# Nanobody mutations against a TerB family tellurite resistance protein

A helical tyrosine is the landmark of this site on the target, a TerB family tellurite resistance protein from Gammaproteobacteria. The starting nanobody (VHH) gathers side chains from all of its CDR loops around that ring. All the structures and binding outcomes described here come from computation, and none has been measured.

The target sequence, which may be one domain of the protein, is: MRGWLKGLNSGRTVCPQQDQRRAAAALMYEVARADGQWQESESRALIQRMAARWQLTGEDAEALLDEARHTAENATDYHELIRTLRQWQPEERRDLIIDMWAVAHADGEVHPQEEYVIRKVGDLLYVAHSDFIRGKLGNV

The starting nanobody is: QVQLVESGGGLVQPRGSLRLSCAASGFTDPPVIMSWYRQAPGKEREMVSTILTFIGLTNYSDSVKGRFTISRDNAKNTVYLHMNSLKPEDTAVYYCNALSLDGDPWGQGTQVTVSS

Predicted structure:
């Protein structure tokens, strides 16, 4: 059993769509704390993007973020996380990168560390360079 | 050919310390993420620690938090696992894994044995 997915599945019904959402939320959380700081503006942006993309209430999006944070802080099996997300359709992987850029822009400035992390995650997920640049420039 | 080579395992007394090394070679692009896993006999391989090598962001399993530290030396393309306060339950083969554009190799493993 995959470690981080095991933690998410204890006491819950397994659903591929929900596993994908948890994986995406966990990865977005890791990017947001790349500079060693977690800002309320980034938290708000992440909640807002998840709610919009998956048509969640604000409360459900907050609960998803709390699950992602707990999973990341207790254990993150990046090997399995990346493998899970690689099974997404190309459009879904592209949209995740766009969402990461939206979170990075939340404080009005994208730090070099955040840009580098988003670039490397995009590379690991085989996101096309043109889609990466679109996200960087804010053309969502 | 991309390779990971672990070293530094051995036999150690309880509450002792070891430092494991994982040397990465053959990569055109440096690994993005490097991780330590371990596997005890008859058990599944489990994550121990991970590092995003380019920014040094680290994570640990609950069983090793506060006792183990992952670190990197980007000049040598090497990550380390500093293991302190070792317990018999830490006895396992420790494997290094990398995620990169050049592949996601595993090392051959290094045995750590904590005697009771």
């Amino acid at each position: 059993m995959r470690g981080w997915l095991k933690g998410l599945n204890s006491g819950r019904t397994v659903c591929p769509q929900q596993d994908q959402r948890r994986a995406a939320a966990a990865l977005m959380y890791e990017v947001a704390r790349a500079d060693g700081q977690w800002q309320e503006s980034e938290s708000r942006a992440l909640i807002q993007r998840m709610a919009a993309r998956w048509q969640l209430t604000g409360e459900d999006a907050e609960a998803l973020l709390d699950e992602a944070r707990h999973t990341a802080e207790n254990a993150t099996d990046y090997h399995e996380l990346i493998r899970t997300l690689r099974q997404w359709q190309p459009e879904e992987r592209r949209d995740l990168i766009i969402d990461m850029w939206a979170v990075a822009h939340a404080d009005g400035e994208v730090h070099p560390q955040e840009e580098y992390v988003i670039r490397k995650v995009g590379d690991l997920l085989y996101v096309a360079h043109s889609d990466f640049i679109r996200g960087k420039l804010g053309n969502v | 050919q991309v390779q990971l080579v672990e070293s530094g395992g051995g036999l150690v007394q309880p509450r002792g310390s070891l430092r494991l090394s994982c040397a990465a070679s053959g990569f055109t692009d440096p690994p993005v993420i490097m991780s330590w896993y371990r596997q005890a006999p008859g058990k599944e391989r489990e994550m121990v620690s991970t590092i995003l090598t380019f920014i040094g962001l680290t994570n640990y399993s609950d069983s090793v938090k506060g006792r183990f530290t992952i670190s990197r030396d980007n000049a040598k393309n090497t990550v380390y696992l500093h293991m302190n306060s070792l317990k018999p339950e830490d006895t396992a083969v420790y494997y290094c894994n990398a995620l990169s554009l050049d592949g996601d190799p595993w090392g051959q493993g290094t045995q750590v044995t904590v005697s009771s």

Residues are numbered sequentially along each chain, with no antibody numbering scheme. The tyrosine is the target's Tyr78, and the nanobody's Ile33, Thr50, Leu52 and Leu99 rest against it. CDR2 also reaches a target helix bearing Tyr116, Val117 and Lys120, while CDR3 meets the target's His79, Arg86 and Asp123. Each trial makes one mutation in the current lead, the best design up to that point, and is judged against it.

## Trial 1: Ile55Tyr

Ile55, in CDR2, packs against the target's Ala34, Gln113 and Val117. Replacing it with tyrosine is predicted to weaken binding greatly, and the starting design remains the current lead.

The mutant has no reliably modelled pose, so its contacts cannot be read. A space that suits a compact, branched side chain may be too tight for a long aromatic one with a polar tip.

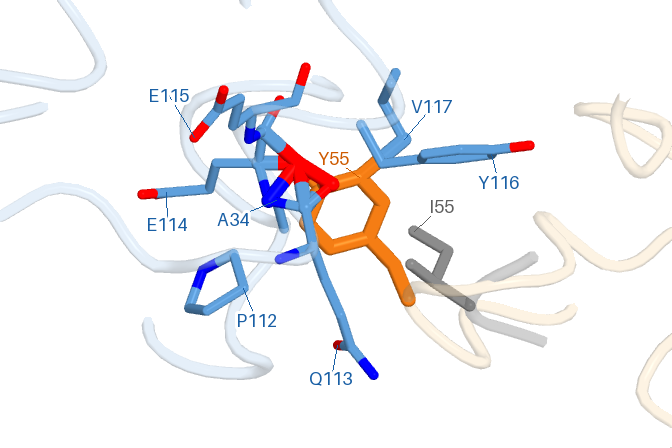
Close-up of Ile55Tyr near the target's Ala34, Gln113 and Val117, with the old side chain in gray, the new one in orange and target residues in blue. The close-ups each come from a single predicted structure, whose polar contacts are dashed; a bond that most other predictions lack is treated as absent in the text.

## Trial 2: Leu101Pro

In CDR3, Leu101 lies against the target's Asp123. Proline here is predicted to improve binding, and the mutant becomes the current lead.

Pro101 keeps the Asp123 contact. In CDR2, Phe54 gains the target's Val31 and Val121, Leu57 gains Glu30, and Ile55 loses Val117. Proline restricts the backbone, so it may hold CDR3 in a useful shape, though the shifts in CDR2 make the cause hard to locate.

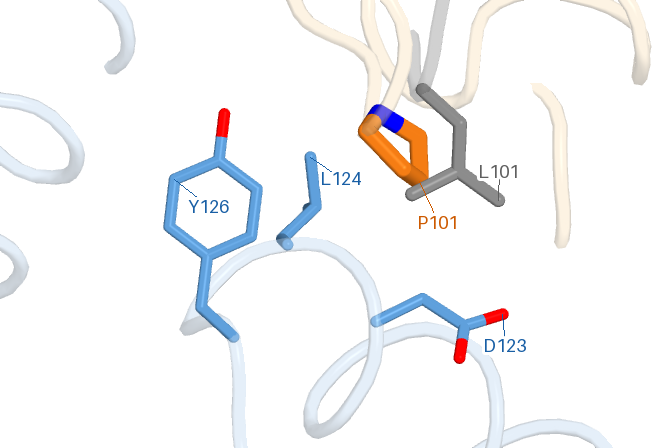
Close-up of Leu101Pro with the target's Asp123, Leu124 and Tyr126.

## Trial 3: Leu57Arg

Leu57 of CDR2 now touches the target's Glu30 and Ala34. Its mutation to arginine is predicted to strengthen binding and is carried forward alongside Pro101.

Arg57 forms a salt bridge with Glu30, packs against the target's Arg33 and hydrogen-bonds to that residue's backbone. Pairing with a carboxylate, which leucine cannot do, probably outweighs the repulsion between the neighbouring arginines. Among other shifts, the backbone of Pro101 gains a hydrogen bond to the target's Tyr126, while the nanobody's Phe54 and Asn59 lose contact with Val31 and Tyr78, respectively.

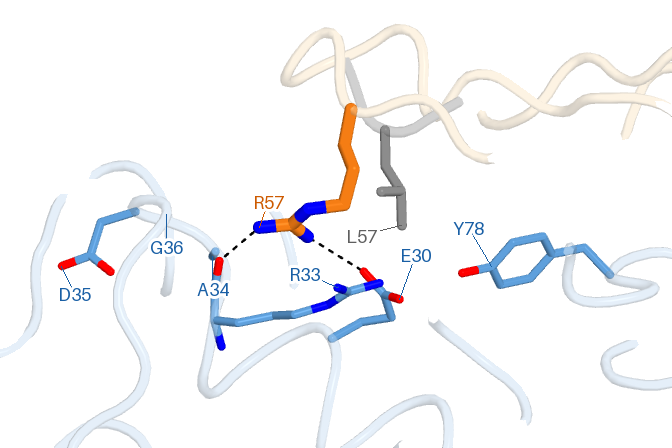
Close-up of Leu57Arg with the target's Glu30, Arg33 and Ala34.

## Trial 4: Asn97Phe

Asn97, at the base of CDR3, packs against the target's His79. With phenylalanine in its place, predicted binding is about the same, and the current lead keeps Asn97.

Phe97 also touches His79, and the nanobody's Leu99 picks up the target's Leu124. The position seems to have room for a ring, but the added hydrophobic surface brings no evident benefit.

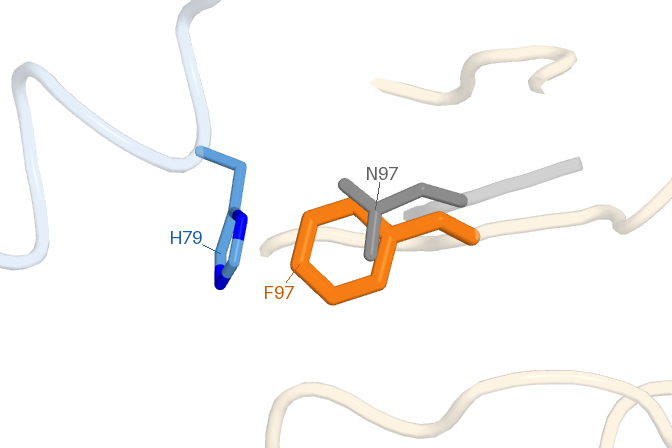
Close-up of Asn97Phe beside the target's His79.

## Trial 5: Leu99Trp

Leu99 of CDR3 nestles among the target's Tyr78, His79 and Ile82. Tryptophan at this position is predicted to impair binding severely, so leucine stays.

No dependable arrangement of the complex emerges. The likely problem is fit, since a broad, rigid indole may be unable to occupy leucine's place near the centre of the interface.

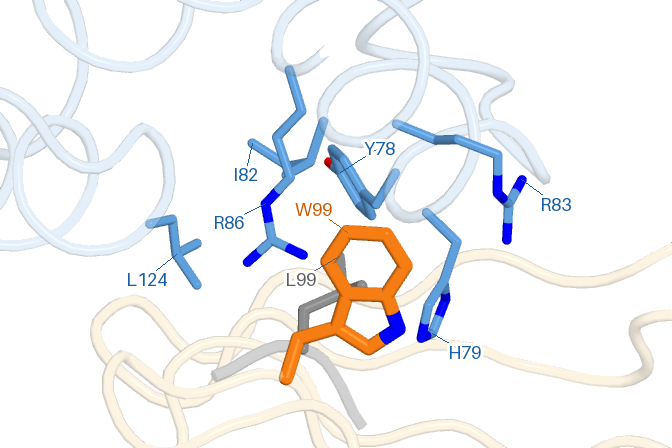
Close-up of Leu99Trp among the target's Tyr78, His79 and Ile82.

## Trial 6: Ile33Leu

In the current lead, Ile33 of CDR1 touches both Tyr78 and Leu124 of the target. The change to leucine is predicted to weaken binding and is not kept.

Leu33 still meets Tyr78 but no longer reaches Leu124. These side chains are isomers, which points to shape as the cause: moving the branch one carbon outward appears to break the packing that links the two target residues.

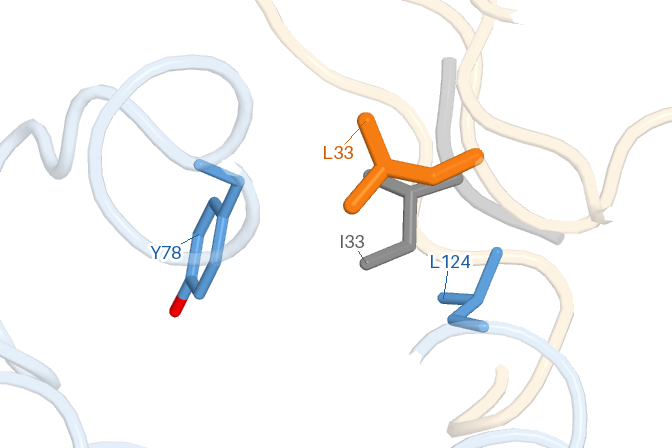
Close-up of Ile33Leu with the target's Tyr78 and Leu124.

## Trial 7: Asp104Asn

Asp104, in CDR3, forms a salt bridge with the target's Arg86. Substituting asparagine is predicted to impair binding, and the current lead is unchanged.

Asn104 only grazes Arg86. Because asparagine is nearly the same size and shape as aspartate, the loss most likely comes from removing the negative charge.

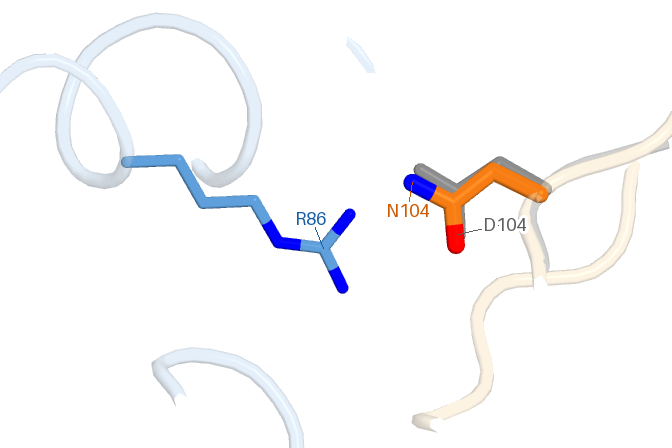
Close-up of Asp104Asn opposite the target's Arg86.

## Trial 8: Pro101Tyr

The nanobody's Pro101 packs against the target's Asp123, and its backbone hydrogen-bonds to Tyr126. Tyrosine leaves predicted binding essentially unchanged, so proline is retained.

Tyr101 preserves both interactions and adds packing against Tyr126. That extra contact may offset the loss of proline's rigidity. In any case, proline is not the only residue that suits this position.

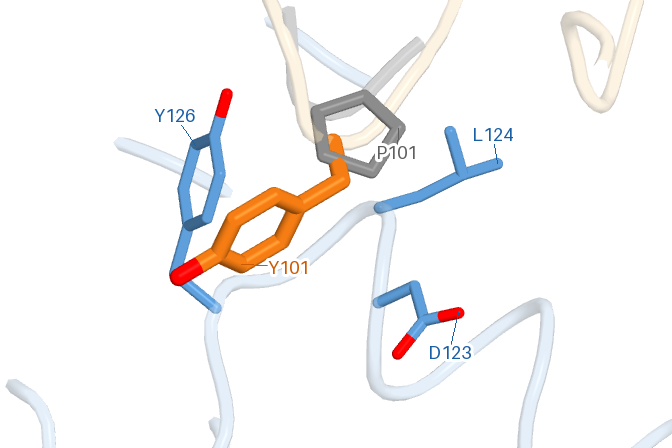
Close-up of Pro101Tyr with the target's Asp123, Leu124 and Tyr126.

## Trial 9: Phe54Gly

Phe54 of CDR2 lies across the target's Tyr116, Val117 and Lys120. Removing the side chain by mutation to glycine is predicted to make little difference to binding. The current lead keeps Phe54.

Gly54 makes only faint contact with Tyr116, but its neighbours adjust. Ile55 now packs against Tyr116, and Arg57 gains hydrogen bonds to the backbone of the target's Glu30 and Ala34. Either the ring contributes less than its contacts suggest, or a more flexible loop makes up for its absence.

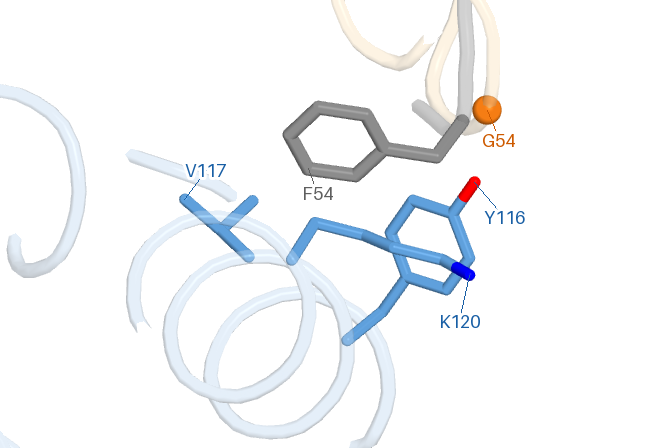
Close-up of Phe54Gly with the target's Tyr116, Val117 and Lys120.

## Trial 10: Leu99Phe

Leu99, still packed against the target's Tyr78, His79 and Ile82, is changed to phenylalanine. The mutation is predicted to weaken binding and is set aside.

Phe99 keeps His79 and Ile82 and reaches the target's Arg83 and Arg86, but it loses Tyr78. The ring seems to settle away from where leucine sits, and its new partners do not compensate. Together with the larger predicted loss for tryptophan, this suggests a space better matched to a medium aliphatic side chain.

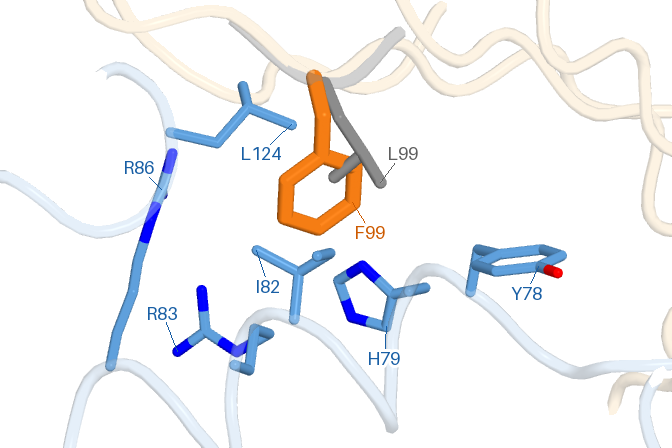
Close-up of Leu99Phe with the target's Tyr78, His79, Ile82, Arg83 and Arg86.

## Trial 11: Ser100Leu

Ser100 of CDR3 only brushes the target's Arg86, Leu124 and Tyr126. Placing leucine here is predicted to impair binding, so serine remains.

Leu100 hydrogen-bonds to Arg86 through its backbone, and the nanobody's Phe54, Pro101 and Asp104 gain contacts with Gln113, Leu124 and His79, respectively. However, Asp104 loses its salt bridge with Arg86, and Val32 of CDR1 loses Leu124. The bulkier residue probably rearranges CDR3 at the expense of the charge pair whose value Asp104Asn suggests.

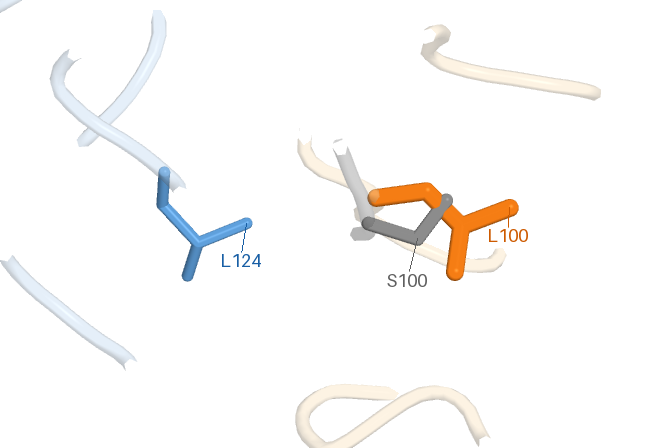
Close-up of Ser100Leu near the target's Leu124.

## Trial 12: Thr50Val

Thr50, in CDR2, rests against the target's Tyr78. Valine is predicted to strengthen binding, and it joins Pro101 and Arg57 in the current lead.

Val50 packs against the same tyrosine, so the contacts alone do not explain the gain. The mutation swaps a hydroxyl for a methyl while preserving shape, which plausibly avoids the cost of burying a polar group against the ring.

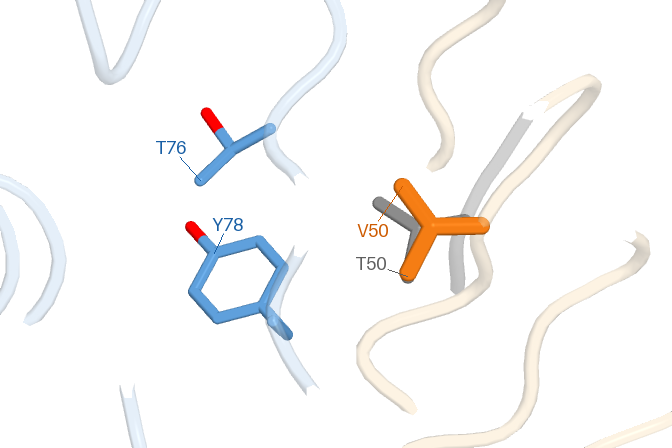
Close-up of Thr50Val with the target's Thr76 and Tyr78.

## Trial 13: Pro101Ala

Pro101 of CDR3 still has its packing against the target's Asp123 and its backbone hydrogen bond to Tyr126. For alanine, the prediction is weaker binding, and proline stays.

Ala101 touches Asp123 but loses the hydrogen bond, while the nanobody's Phe54 regains the target's Val31. Alanine has neither proline's constraint nor tyrosine's packing against Tyr126, so it may hold the loop less well. Leucine, which is also unconstrained and shows no Tyr126 contact in the starting design, fits this reading.

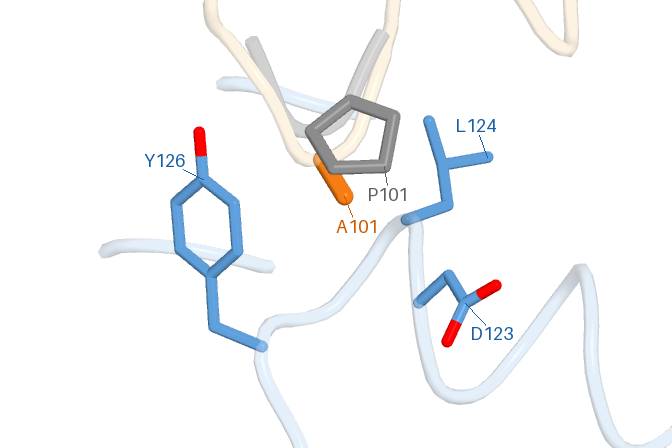
Close-up of Pro101Ala with the target's Asp123, Leu124 and Tyr126.

## Trial 14: Asp104Arg

Asp104, the CDR3 salt-bridge partner of the target's Arg86, is replaced with arginine. A large loss of binding is predicted, and the current lead stands.

The complex cannot be modelled with confidence. A longer, positive side chain facing Arg86 would be expected to turn attraction into repulsion. The predicted order of aspartate, then asparagine, then arginine is consistent with charge governing this position.

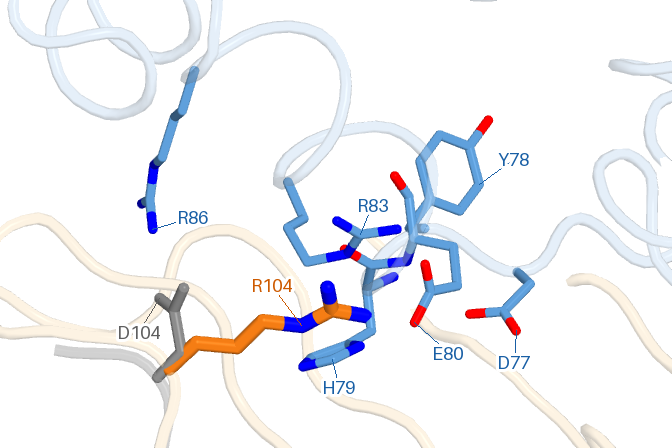
Close-up of Asp104Arg, laid onto the earlier design's pose, with the target's His79, Glu80, Arg83 and Arg86.

## Trial 15: Phe54Asp

In the current lead, Phe54 of CDR2 packs against the target's Val117, Lys120 and Val121. Aspartate here is predicted to weaken binding sharply and is not adopted.

Asp54 packs only against the target's Tyr116 and forms no salt bridge with Lys120. Arg57 loses its packing against Arg33, and the backbones of Ser100 and Pro101 lose hydrogen bonds to the target's Arg86 and Tyr126. Since glycine is tolerated, the missing ring is unlikely to be the whole cause. More probably, an unpaired carboxylate beside the target's valines is costly and unsettles the wider interface.

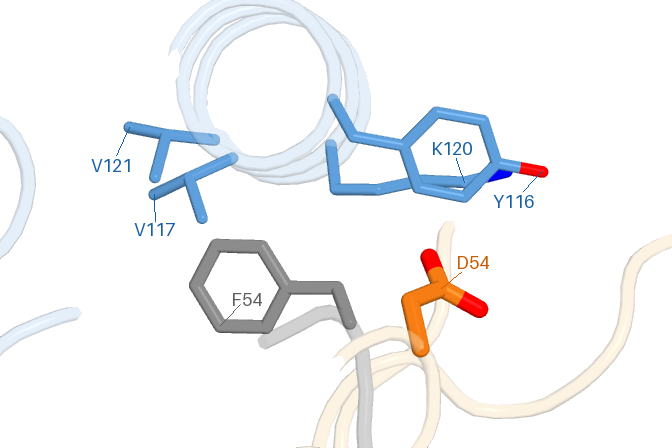
Close-up of Phe54Asp with the target's Tyr116, Val117, Lys120 and Val121.

## The final design

The best design overall carries Thr50Val, Leu57Arg and Leu101Pro. It is predicted to bind far more strongly than the starting nanobody, and its interface is modelled with confidence.

Its sequence is: QVQLVESGGGLVQPRGSLRLSCAASGFTDPPVIMSWYRQAPGKEREMVSVILTFIGRTNYSDSVKGRFTISRDNAKNTVYLHMNSLKPEDTAVYYCNALSPDGDPWGQGTQVTVSS

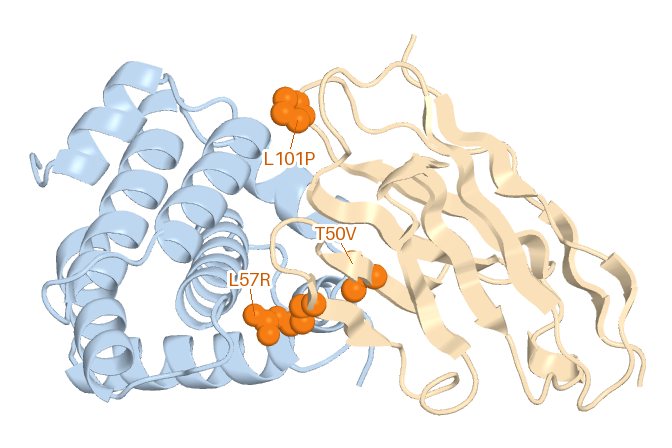
The whole final complex, with the target in pale blue, the nanobody in pale orange and the side chains that differ from the start as orange spheres.

## What the predictions favor

Around the target's Tyr78, the predictions favor closely fitted aliphatic side chains on the nanobody: isoleucine at 33, valine at 50 and leucine at 99. The nanobody's Leu52 completes this cluster, and its framework residues Tyr37, Met47 and Trp106 contact the target's Ala75 to His79 stretch, though none of these is tested by mutation.

On either side, the predictions favor complementary charges, with Arg57 facing the target's Glu30 and Asp104 facing its Arg86. In CDR3, the small serine is preferred to leucine at 100, and proline or tyrosine suits 101, where the backbone hydrogen-bonds to the target's Tyr126. There is latitude at nanobody position 97, which accepts asparagine or phenylalanine, and at 54, which accepts phenylalanine or glycine.

The changes predicted to cost most are tyrosine at 55, tryptophan at 99, a positive charge at 104 and a negative charge at 54. Leucine at 33, phenylalanine at 99, alanine at 101 and asparagine at 104 are also disfavored. Across this site, the predictions reward matched shape and charge more than added bulk.